# Reading a nanobody interface on dynein light chain, one swap at a time

The target is dynein light chain, from a vertebrate.

Target sequence: MTIHHTDMPEEMRVETMELCVTACEKFATNNESAAKMIKELMDKKFGSSWHVVIGEGFGFEVTHEVKNLLYMFFGGSLAVCVWKCS

Starting nanobody, numbered sequentially like the target: QVQLQESGGGSVQAGGSLTLSCAASGYTDDIIDMGWFRQAPGKENEGVAAISNEGGVTTYADSVKGRFTISRDNAKDTVYLRMNSLKPEDTAIYYCASVELSKRTRRLRSYWGQGTQVTVSS

The two are predicted to dock like this:
């Protein structure tokens, strides 16, 4: 996985990336299940409400709380975007 | 308004080469990556290659590794996709895409070009 952008503090970034890798590996053929797992764990660890999208080649626009955004690639082509917005 | 203009598509015989380019203009915030996606008839959109705004980090789909190279001209906000050893299965509409980050408004947004056709004959 290659991180492309985050404004999270370093410890939070590491934990969040590990969750994303674990979920995407566990649900390699089911992006909805991977996104659900990431959201549930982020809500539990860092408070609600987190939002997750996973896919290739889709349009998006999101607004996020400061220090609560991670945007990364998994496997070279899969985009993973994780953000908090109450 | 952000615009992405693809060029370089066309028809080529199997084993041939093409280079696509994508010029970005009209952005008011940071473009954090640019990339190429493709859609063949009756198939879902798939990622092909992406490059960071710094130009040092590249990613490729497994199906194109070793044959395709993405690069970026930092002075012109232009990305290129050099496609070598083309196969009929590479036939698709190729789309340029970018992601813009606005720190001021805390916004992350994708932008898409209109696409350029690549056709590879056997």
């Amino acid at each position: 996985m290659t991180i492309h952008h985050t404004d999270m503090p370093e410890e939070m970034r590491v934990e969040t990336m590990e969750l994303c890798v674990t979920a995407c590996e566990k649900f390699a053929t089911n992006n909805e299940s991977a996104a659900k797992m990431i959201k549930e764990l982020m809500d539990k660890k860092f408070g609600s409400s987190w939002h997750v999208v996973i896919g290739e080649g889709f349009g998006f626009e999101v607004t996020h709380e400061v220090k609560n955004l991670l945007y990364m690639f998994f496997g070279g082509s899969l985009a993973v975007c994780v953000w908090k917005c109450s | 308004q952000v615009q992405l203009q693809e060029s370089g598509g066309g028809s080529v015989q199997a084993g041939g080469s093409l280079t696509l380019s994508c010029a970005a203009s009209g952005y008011t915030d940071d473009i954090i990556d640019m990339g190429w996606f493709r859609q063949a008839p009756g198939k879902e959109n798939e990622g092909v290659a992406a490059i960071s705004n710094e130009g040092g980090v590249t990613t490729y789909a497994d199906s194109v590794k070793g044959r395709f190279t993405i690069s970026r001209d930092n002075a012109k906000d232009t990305v290129y996709l050099r496609m070598n050893s083309l196969k009929p299965e590479d036939t698709a509409i190729y789309y340029c895409a970018s992601v813009e980050l606005s720190k001021r408004t805390r916004r992350l947004r994708s932008y898409w070009g209109q696409g350029t056709q690549v056709t590879v004959s056997s």

Every structure and every binding outcome described here was computed, not measured, so whether any of these designs really binds is unknown.

## CDR1 and CDR3 around target Y71 and F60

The first variant paired D33E in the binder's CDR1 with L108I in its CDR3, and was predicted to weaken binding to the target relative to the starting design. Binder D33 had packed against target H4 and hydrogen-bonded to Y71. E33 bonded to H4 instead, and touched H4, Y71 and F73. I108 kept L108's packing against target F60, L69 and Y71 and its backbone pairing with V62, and added packing against V62. The contacts were no poorer, so they do not explain the loss, and neither swap can be singled out. The starting design remained the incumbent.

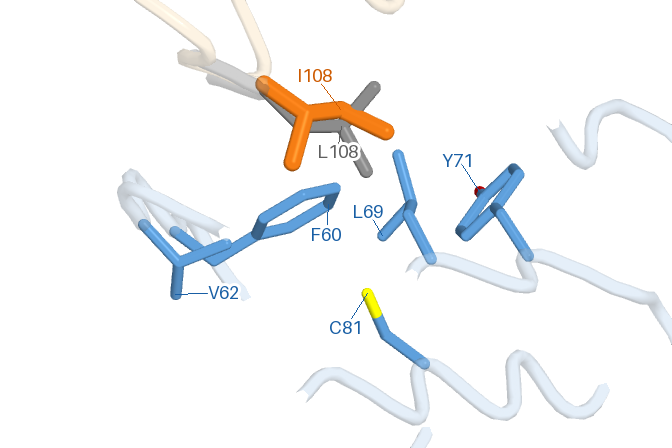
L108I in binder CDR3, with the old side chain in gray, the new one in orange and target residues F60, V62, L69, Y71 and C81 in blue. Each close-up shows one of several predicted models, with close polar atoms joined by dashes; the text follows the consensus of the predictions, so the two can differ.

Next came V99Y/S110T, both in CDR3. After these swaps, the binder likely bound far more loosely than the incumbent. V99 had packed against target F60 and Y71. S110 had paired backbone to backbone with F60, while its side chain bonded to F60's backbone and lay against that residue. The variant's pose was too uncertain to read new contacts from. One inference is that extra bulk at two positions touching F60 was hard to accommodate. The incumbent stood.

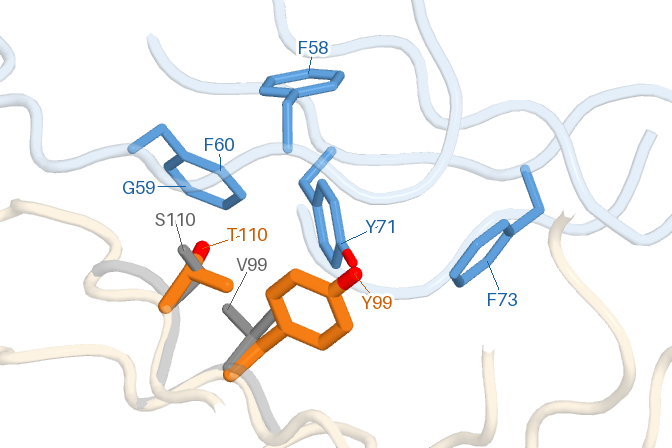
V99Y and S110T laid onto the earlier design's pose, near target F58, G59, F60, Y71 and F73.

## CDR2 and CDR3 beside the target's histidines

S52A/L101N changed one residue in CDR2 and one in CDR3. The binder bearing both was predicted to stick to the target far better than the incumbent. S52 had made only slight contact with target H4, whereas A52 packed against it. L101 had packed against H5; N101 made light contact with H5, H64 and L69. An amide may suit a site flanked by two histidines better than an apolar leucine, though the pair was tested together and the credit cannot be divided. Both swaps were carried forward.

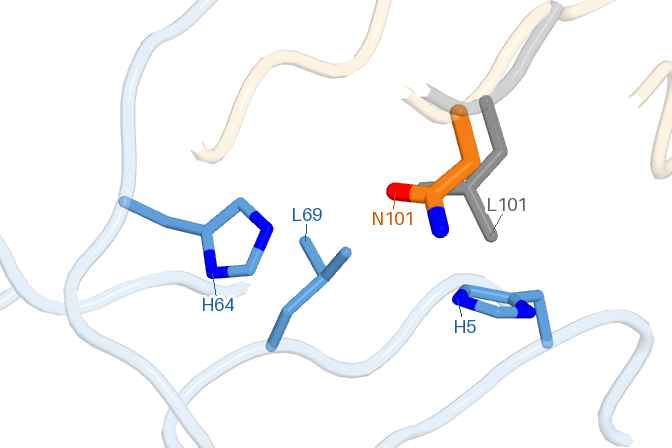
L101N in binder CDR3, near target H5, H64 and L69.

R106S/R109K altered two basic CDR3 residues, and was predicted to strengthen binding to the target over the incumbent. R106 had paired through its backbone with target H64, bonded through its side chain to H64's backbone, and packed against H64 and V66. S106 kept the backbone pairing and the H64 packing but lost the rest. K109 preserved R109's packing and salt bridge with E61. Elsewhere, binder D33 now packed against I3, and R107 gained a salt bridge with E61. A smaller, neutral residue at 106 may have eased crowding, but the swaps were not separated. Both joined the incumbent.

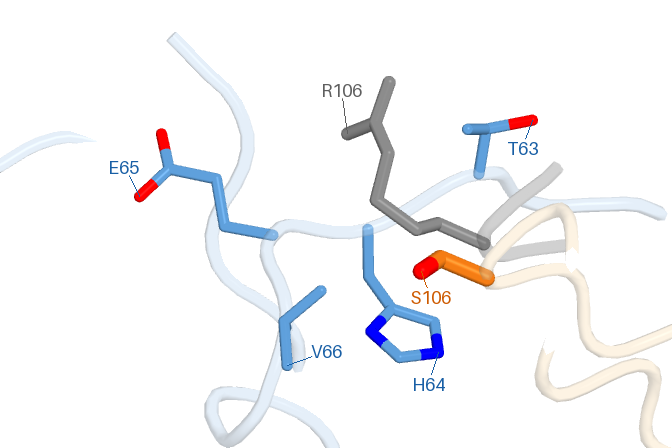
R106S in binder CDR3, near target T63, H64, E65 and V66.

S106R/L108F put arginine back at 106 and phenylalanine at 108. After these swaps, the binder likely bound far more loosely than the incumbent. Locally, contacts grew: R106 packed against target T63, H64 and V66 and regained its side-chain bond to H64's backbone, while F108 added C81 to L108's packing partners and kept the V62 pairing. N101 also gained bonds to H5 and H64. Over in CDR2, however, A52 lost I3, and T59 lost both F73 and its bond to G76's backbone. Larger CDR3 side chains may have been gained at CDR2's expense. Neither swap was kept.

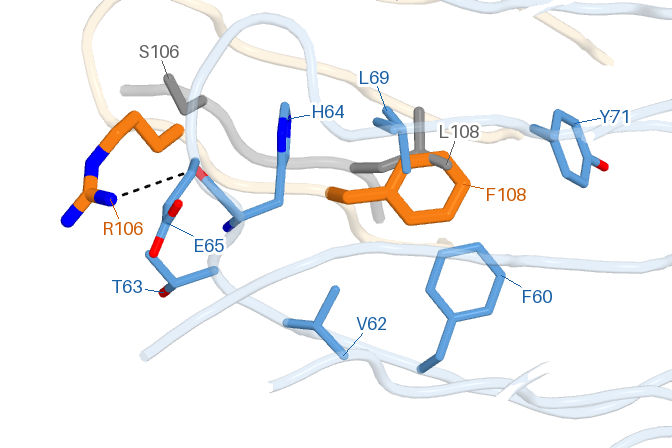
L108F and S106R in binder CDR3, near target F60, V62, T63, H64, E65, L69 and Y71.

## The CDR3 stretch from L108 to S110

L108V was tried alone. The binder bearing it was predicted to stick to the target far worse than the incumbent. L108 had sat against target F60, L69 and Y71 while its backbone paired with V62. The position of V108 could not be predicted with confidence, so its replacement contacts are unknown. Valine is smaller than leucine, and probably filled this apolar site less well. Here the loss belongs to a single swap, and the incumbent kept its leucine.

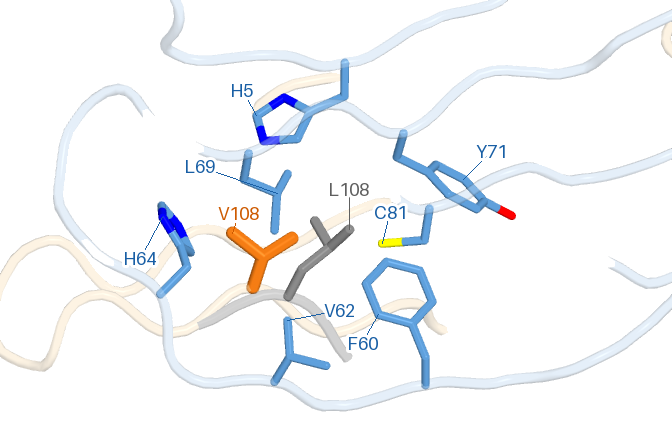
L108V in binder CDR3, near target H5, F60, V62, H64, L69, Y71 and C81.

S110E, also alone, was predicted to weaken binding to the target by a large margin against the incumbent. S110 had joined its backbone to that of target F60, bonded to the same backbone through its side chain, and packed against the residue. No reliable placement emerged for E110. A larger, negatively charged side chain was probably a poor match for a spot where a small neutral one had lain against an aromatic ring. S110 stayed.

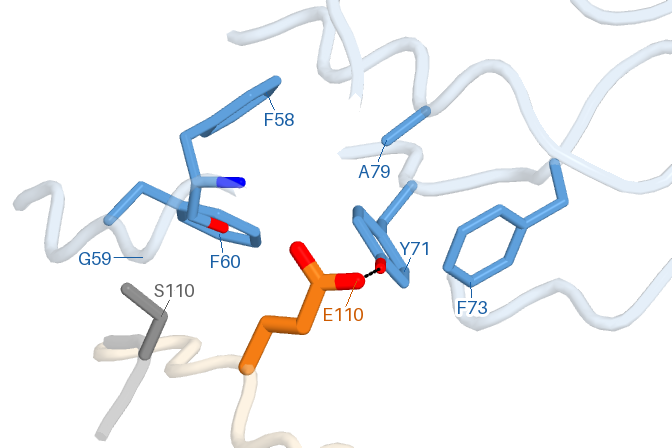
S110E in binder CDR3, near target F58, G59, F60, Y71, F73 and A79.

N101T/K109R came next. After these swaps, the binder likely bound far more loosely than the incumbent. N101 had packed against target H5, but T101 held no lasting contact with the target. R109 reproduced K109's packing and salt bridge with E61. Farther away, I32 lost its packing against Y71, and framework N45 lost its packing against G57 and its side-chain bond to G57's backbone. Since charge was conserved at 109, the visible local loss was at 101, where threonine lacks asparagine's amide. That is suggestive, not proof, and the incumbent was unchanged.

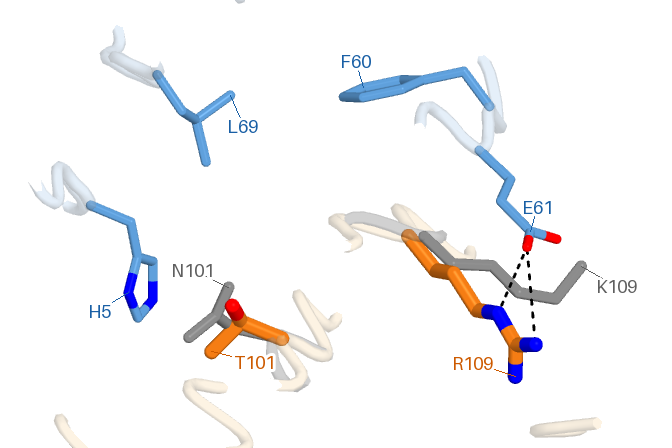
K109R and N101T in binder CDR3, near target H5, F60, E61 and L69.

V57L/L108V combined a CDR2 swap with the valine already seen at 108. The binder bearing both was predicted to stick to the target far worse than the incumbent. V57 had packed against target T2 and I3; L108 had covered F60, L69 and Y71 and paired with V62. Neither replacement could be placed dependably. The smaller side chain at 108 may again have filled its site poorly, which leaves the effect of V57L itself unknown. Neither swap was adopted.

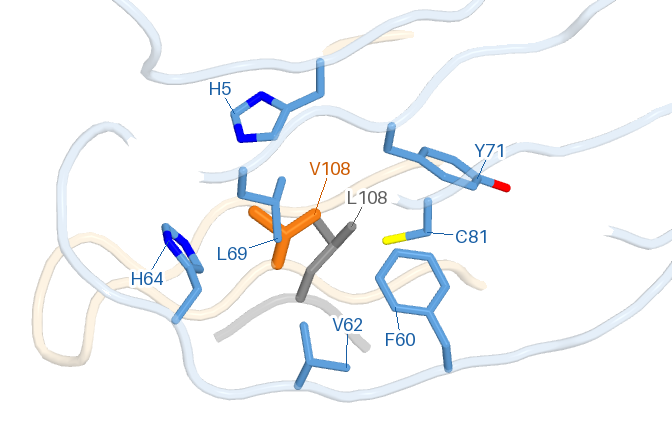
L108V in binder CDR3, near target H5, F60, V62, H64, L69, Y71 and C81.

S106R/S110N replaced two small CDR3 serines, and was predicted to weaken binding to the target greatly relative to the incumbent. R106 kept the backbone pairing with target H64, added a side-chain bond to H64's backbone, and packed against H64 and V66. N110 held its pairing with F60, bonded through its side chain to the backbones of F58 and F60, and packed against G59 and F60. N101 gained a bond to H5. Against that, I32 lost Y71, D33 lost I3, and T59 lost its bond to G76's backbone. The added bulk may have disturbed CDR1 and CDR2. Both serines remained.

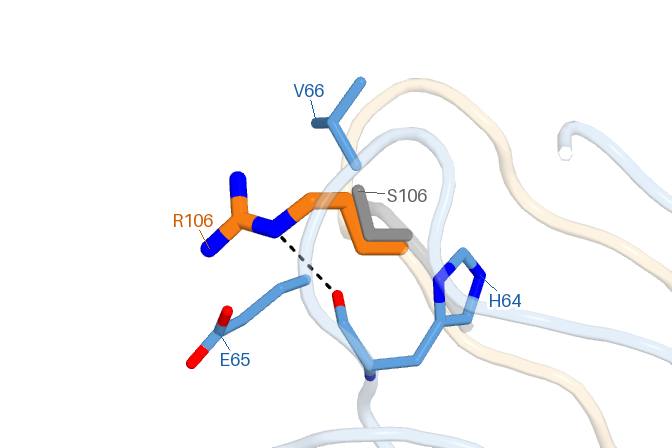
S106R in binder CDR3, near target H64, E65 and V66.

## CDR1 at position 33 and the basic residues facing target E61

D33G/K109L stripped a side chain from CDR1 and a charge from CDR3. After these swaps, the binder likely bound far more loosely than the incumbent. D33 had packed against target I3 and Y71 and bonded to Y71; G33 made no stable contact. L109 still lay against E61 but lost the salt bridge, as an uncharged side chain must. I32 also lost Y71, while N101 gained bonds to H5 and H64, and R107 packed against T63. Both edited positions lost contacts, so the blame cannot be apportioned. The incumbent held.

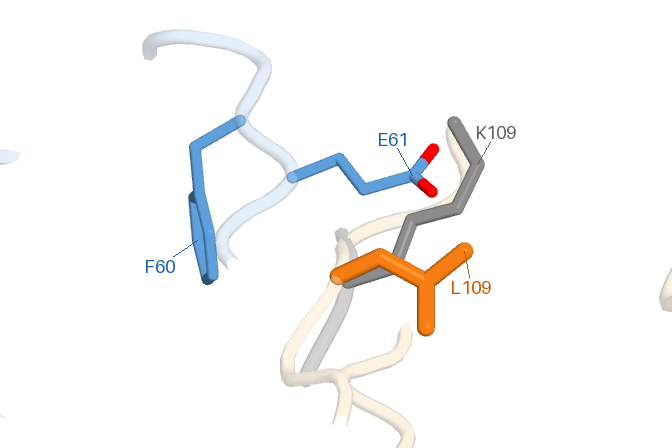
K109L in binder CDR3, near target F60 and E61.

D33H/R107W was the next pair. The binder bearing it was predicted to stick to the target worse than the incumbent. H33 kept D33's packing against target I3 and Y71 and its bond to Y71, and added packing against F73. W107 gave up R107's packing and salt bridge with E61 for light contact with V62, T63 and H64. I32 lost Y71, and framework W112 exchanged G57 for G59. A neutral tryptophan cannot replace a positive charge facing an acid, which may account for the loss. Neither swap was carried forward.

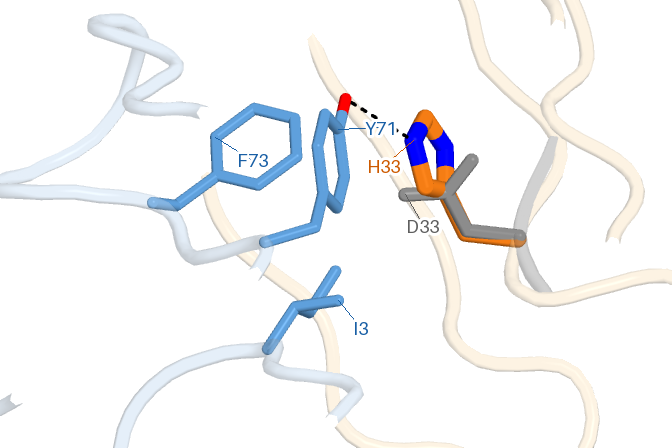
D33H in binder CDR1, near target I3, Y71 and F73.

T59V/K109Y, in CDR2 and CDR3, was predicted to weaken binding to the target by a wide margin against the incumbent. T59 had packed against target I3, F73 and G76 and bonded through its side chain to G76's backbone. K109 had packed against E61 and formed a salt bridge with it. The prediction gave no trustworthy position for V59 or Y109. Valine's side chain cannot hydrogen-bond and tyrosine carries no positive charge, so both earlier polar interactions were probably forfeited. The incumbent retained T59 and K109.

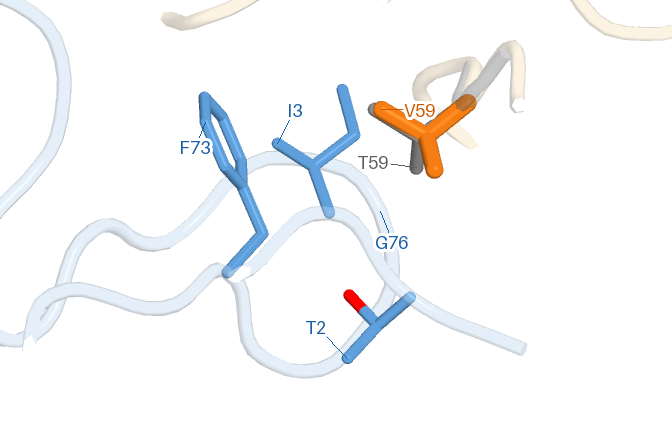
T59V laid onto the earlier design's pose, near target T2, I3, F73 and G76.

## Apolar contacts of CDR2 and CDR3

A50D/L108H put polar side chains at two apolar positions. After these swaps, the binder likely bound far more loosely than the incumbent. A50 in CDR2 had packed against target F73, and L108 in CDR3 against F60, L69 and Y71, with its backbone paired to V62. Neither new residue settled into a dependable pose. An acid and a histidine are probably poor substitutes for apolar side chains on these surfaces, though the two effects remain entangled. A50 and L108 stayed.

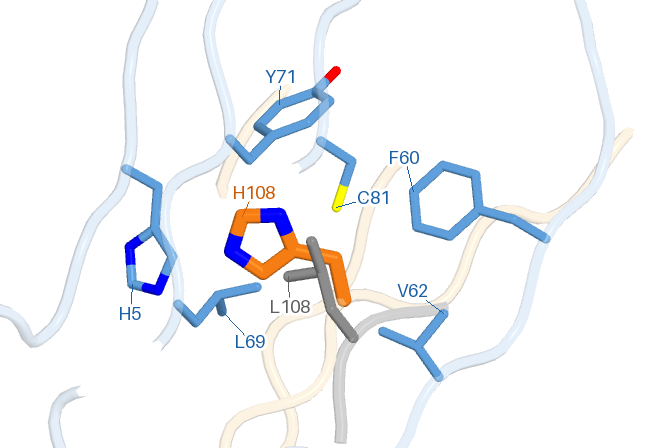
L108H laid onto the earlier design's pose, near target H5, F60, V62, L69, Y71 and C81.

## CDR1 against target I3, Y71 and F73

D33H was then tested by itself. The binder bearing it was predicted to stick to the target better than the incumbent. H33 kept the packing against target I3 and Y71 and the bond to Y71, and again reached F73. N101 gained a bond to H5, while I32 lost its packing against Y71. Histidine's aromatic ring probably suited this partly aromatic surface better than a small acid. The result also suggests that R107W was what spoiled the earlier pair. H33 became part of the incumbent.

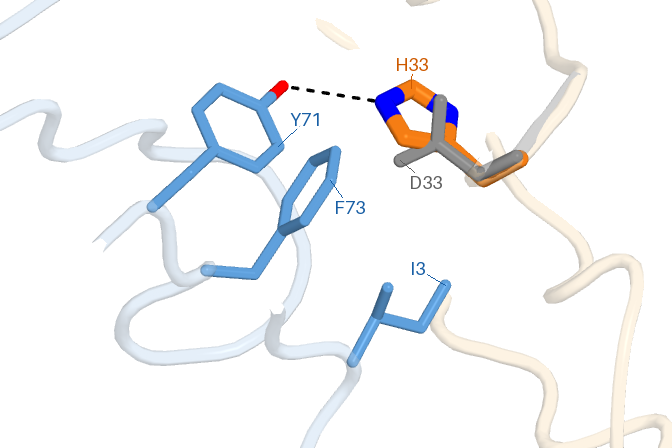
D33H in binder CDR1, near target I3, Y71 and F73.

I32Y/R107K was predicted to weaken binding to the target strongly relative to the incumbent. Y32 still packed against target H5, as I32 had, and K107 kept R107's packing and salt bridge with E61. N101 gained a bond to H64, but H33 lost its bond to Y71. That one lost bond hardly accounts for so large a drop, and the contacts do not show which swap was responsible. Both were left out.

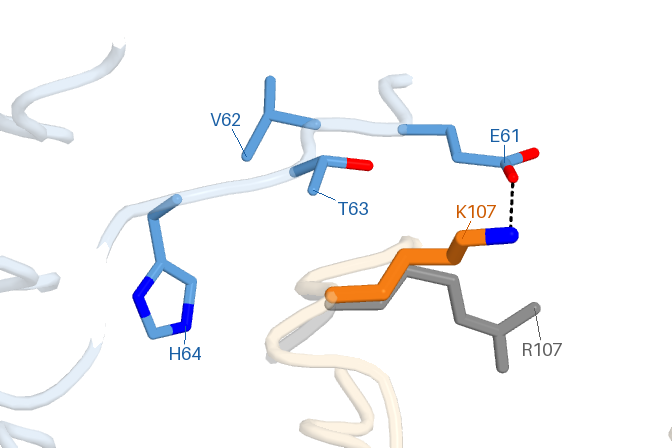
R107K in binder CDR3, near target E61, V62, T63 and H64.

## Neighboring loops: positions 52, 101, 33 and 106

A52V/N101Y enlarged one residue in CDR2 and one in CDR3. After these swaps, the binder likely bound far more loosely than the incumbent. V52 packed against target H4 instead of I3. Y101 covered H5, H64 and L69, but bonded to H64 rather than H5. H33 exchanged its I3 packing and Y71 bond for packing and a bond with H4, and A50 lost F73. Added bulk may have displaced the favorable CDR1 and CDR2 contacts. A52 and N101 were retained.

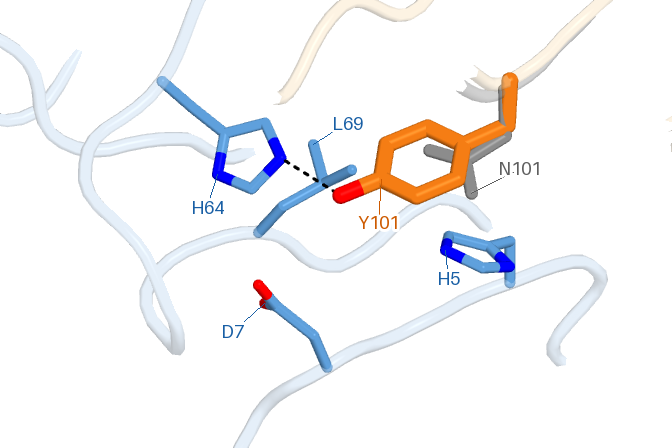
N101Y in binder CDR3, near target H5, D7, H64 and L69.

H33T/S106R followed. The binder bearing both was predicted to stick to the target worse than the incumbent. T33 made only slight contact with target Y71, losing H33's packing against I3 and F73 and its bond to Y71. R106 again packed against T63, H64 and V66 and bonded through its side chain to H64's backbone, with the backbone pairing intact. F37 gained E56 and N101 gained a bond to H64. Threonine has no aromatic ring to cover the CDR1 site, a plausible part of the loss. Neither swap was kept.

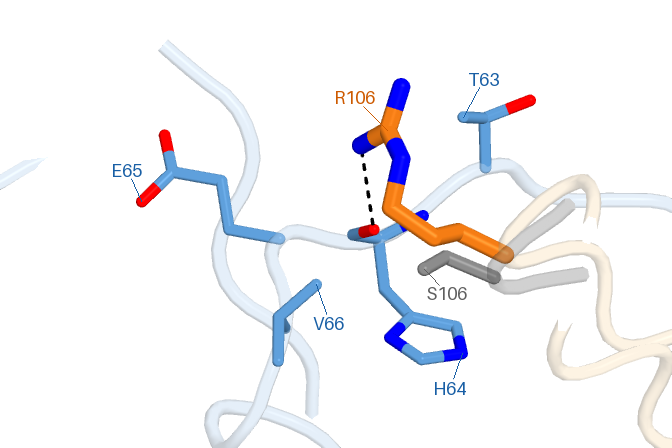
S106R in binder CDR3, near target T63, H64, E65 and V66.

I32V/T59N was predicted to leave binding to the target about the same as the incumbent's. V32 packed against target H5 just as I32 had. N59 kept T59's packing against I3, F73 and G76, but bonded to T2 instead of G76's backbone. Similar apolar contact at 32 and a retained polar side chain at 59 may explain the small net effect. With no predicted gain, the pair was not adopted.

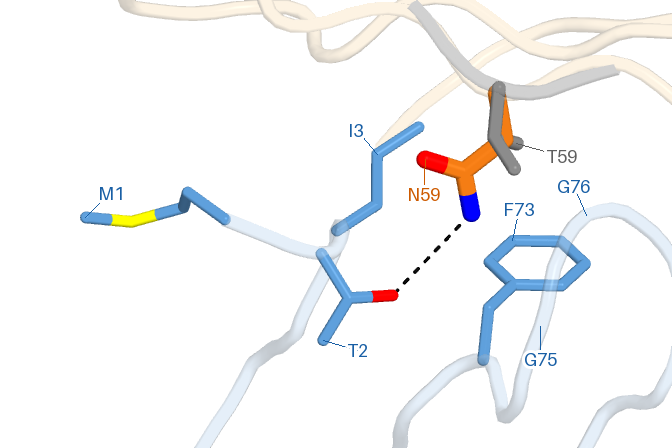
T59N in binder CDR2, near target M1, T2, I3, F73, G75 and G76.

## The assembled interface

The best design overall carried D33H, S52A, L101N, R106S and R109K, and was predicted to bind far better than the starting nanobody.

Final sequence: QVQLQESGGGSVQAGGSLTLSCAASGYTDDIIHMGWFRQAPGKENEGVAAIANEGGVTTYADSVKGRFTISRDNAKDTVYLRMNSLKPEDTAIYYCASVENSKRTSRLKSYWGQGTQVTVSS

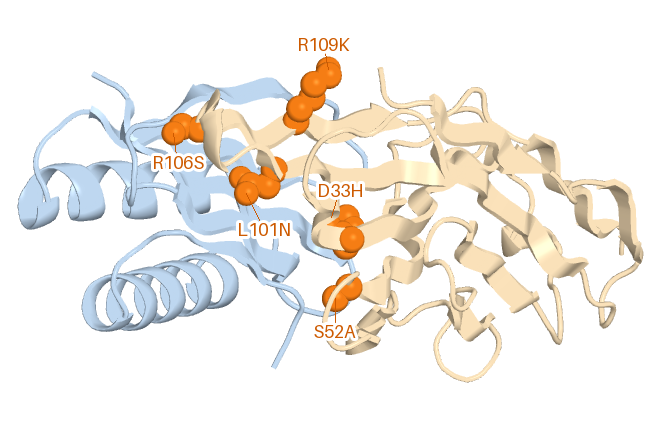
The whole final complex, with the target in pale blue, the binder in pale orange and the side chains that differ from the start as orange spheres.

## What this target wants from a binder

The predictions favor a CDR3 that pairs with the target strand from F60 to H64. Position 108 needs an apolar side chain of leucine's size: valine alone was costly, and every other replacement appeared in a losing pair. Position 110 favors small, neutral serine. Glutamate alone was strongly unfavorable, while threonine and asparagine failed only in company.

Facing target E61, positions 107 and 109 favor positive charge. Tryptophan at 107 looks harmful, since removing it from the pair with D33H turned a loss into a gain. Lysine or arginine at 109 can make the salt bridge, and the choice between them is unresolved. At 106, serine looks preferable to arginine, but always alongside other swaps.

Around the histidines, asparagine at 101 and alanine at 52 arrived together with a large predicted gain; their separate shares are unknown, and bulkier replacements for both failed together. In CDR1, histidine at 33 is the clearest single gain, covering target I3, Y71 and F73. At 32, isoleucine or valine appears acceptable.

In CDR2, position 59 favors a side chain that packs and hydrogen-bonds, as threonine and asparagine do, and small, apolar alanine at 50 suits F73. Above all, the predictions advise against judging a swap by local contacts alone: several variants gained them in CDR3 and still lost overall.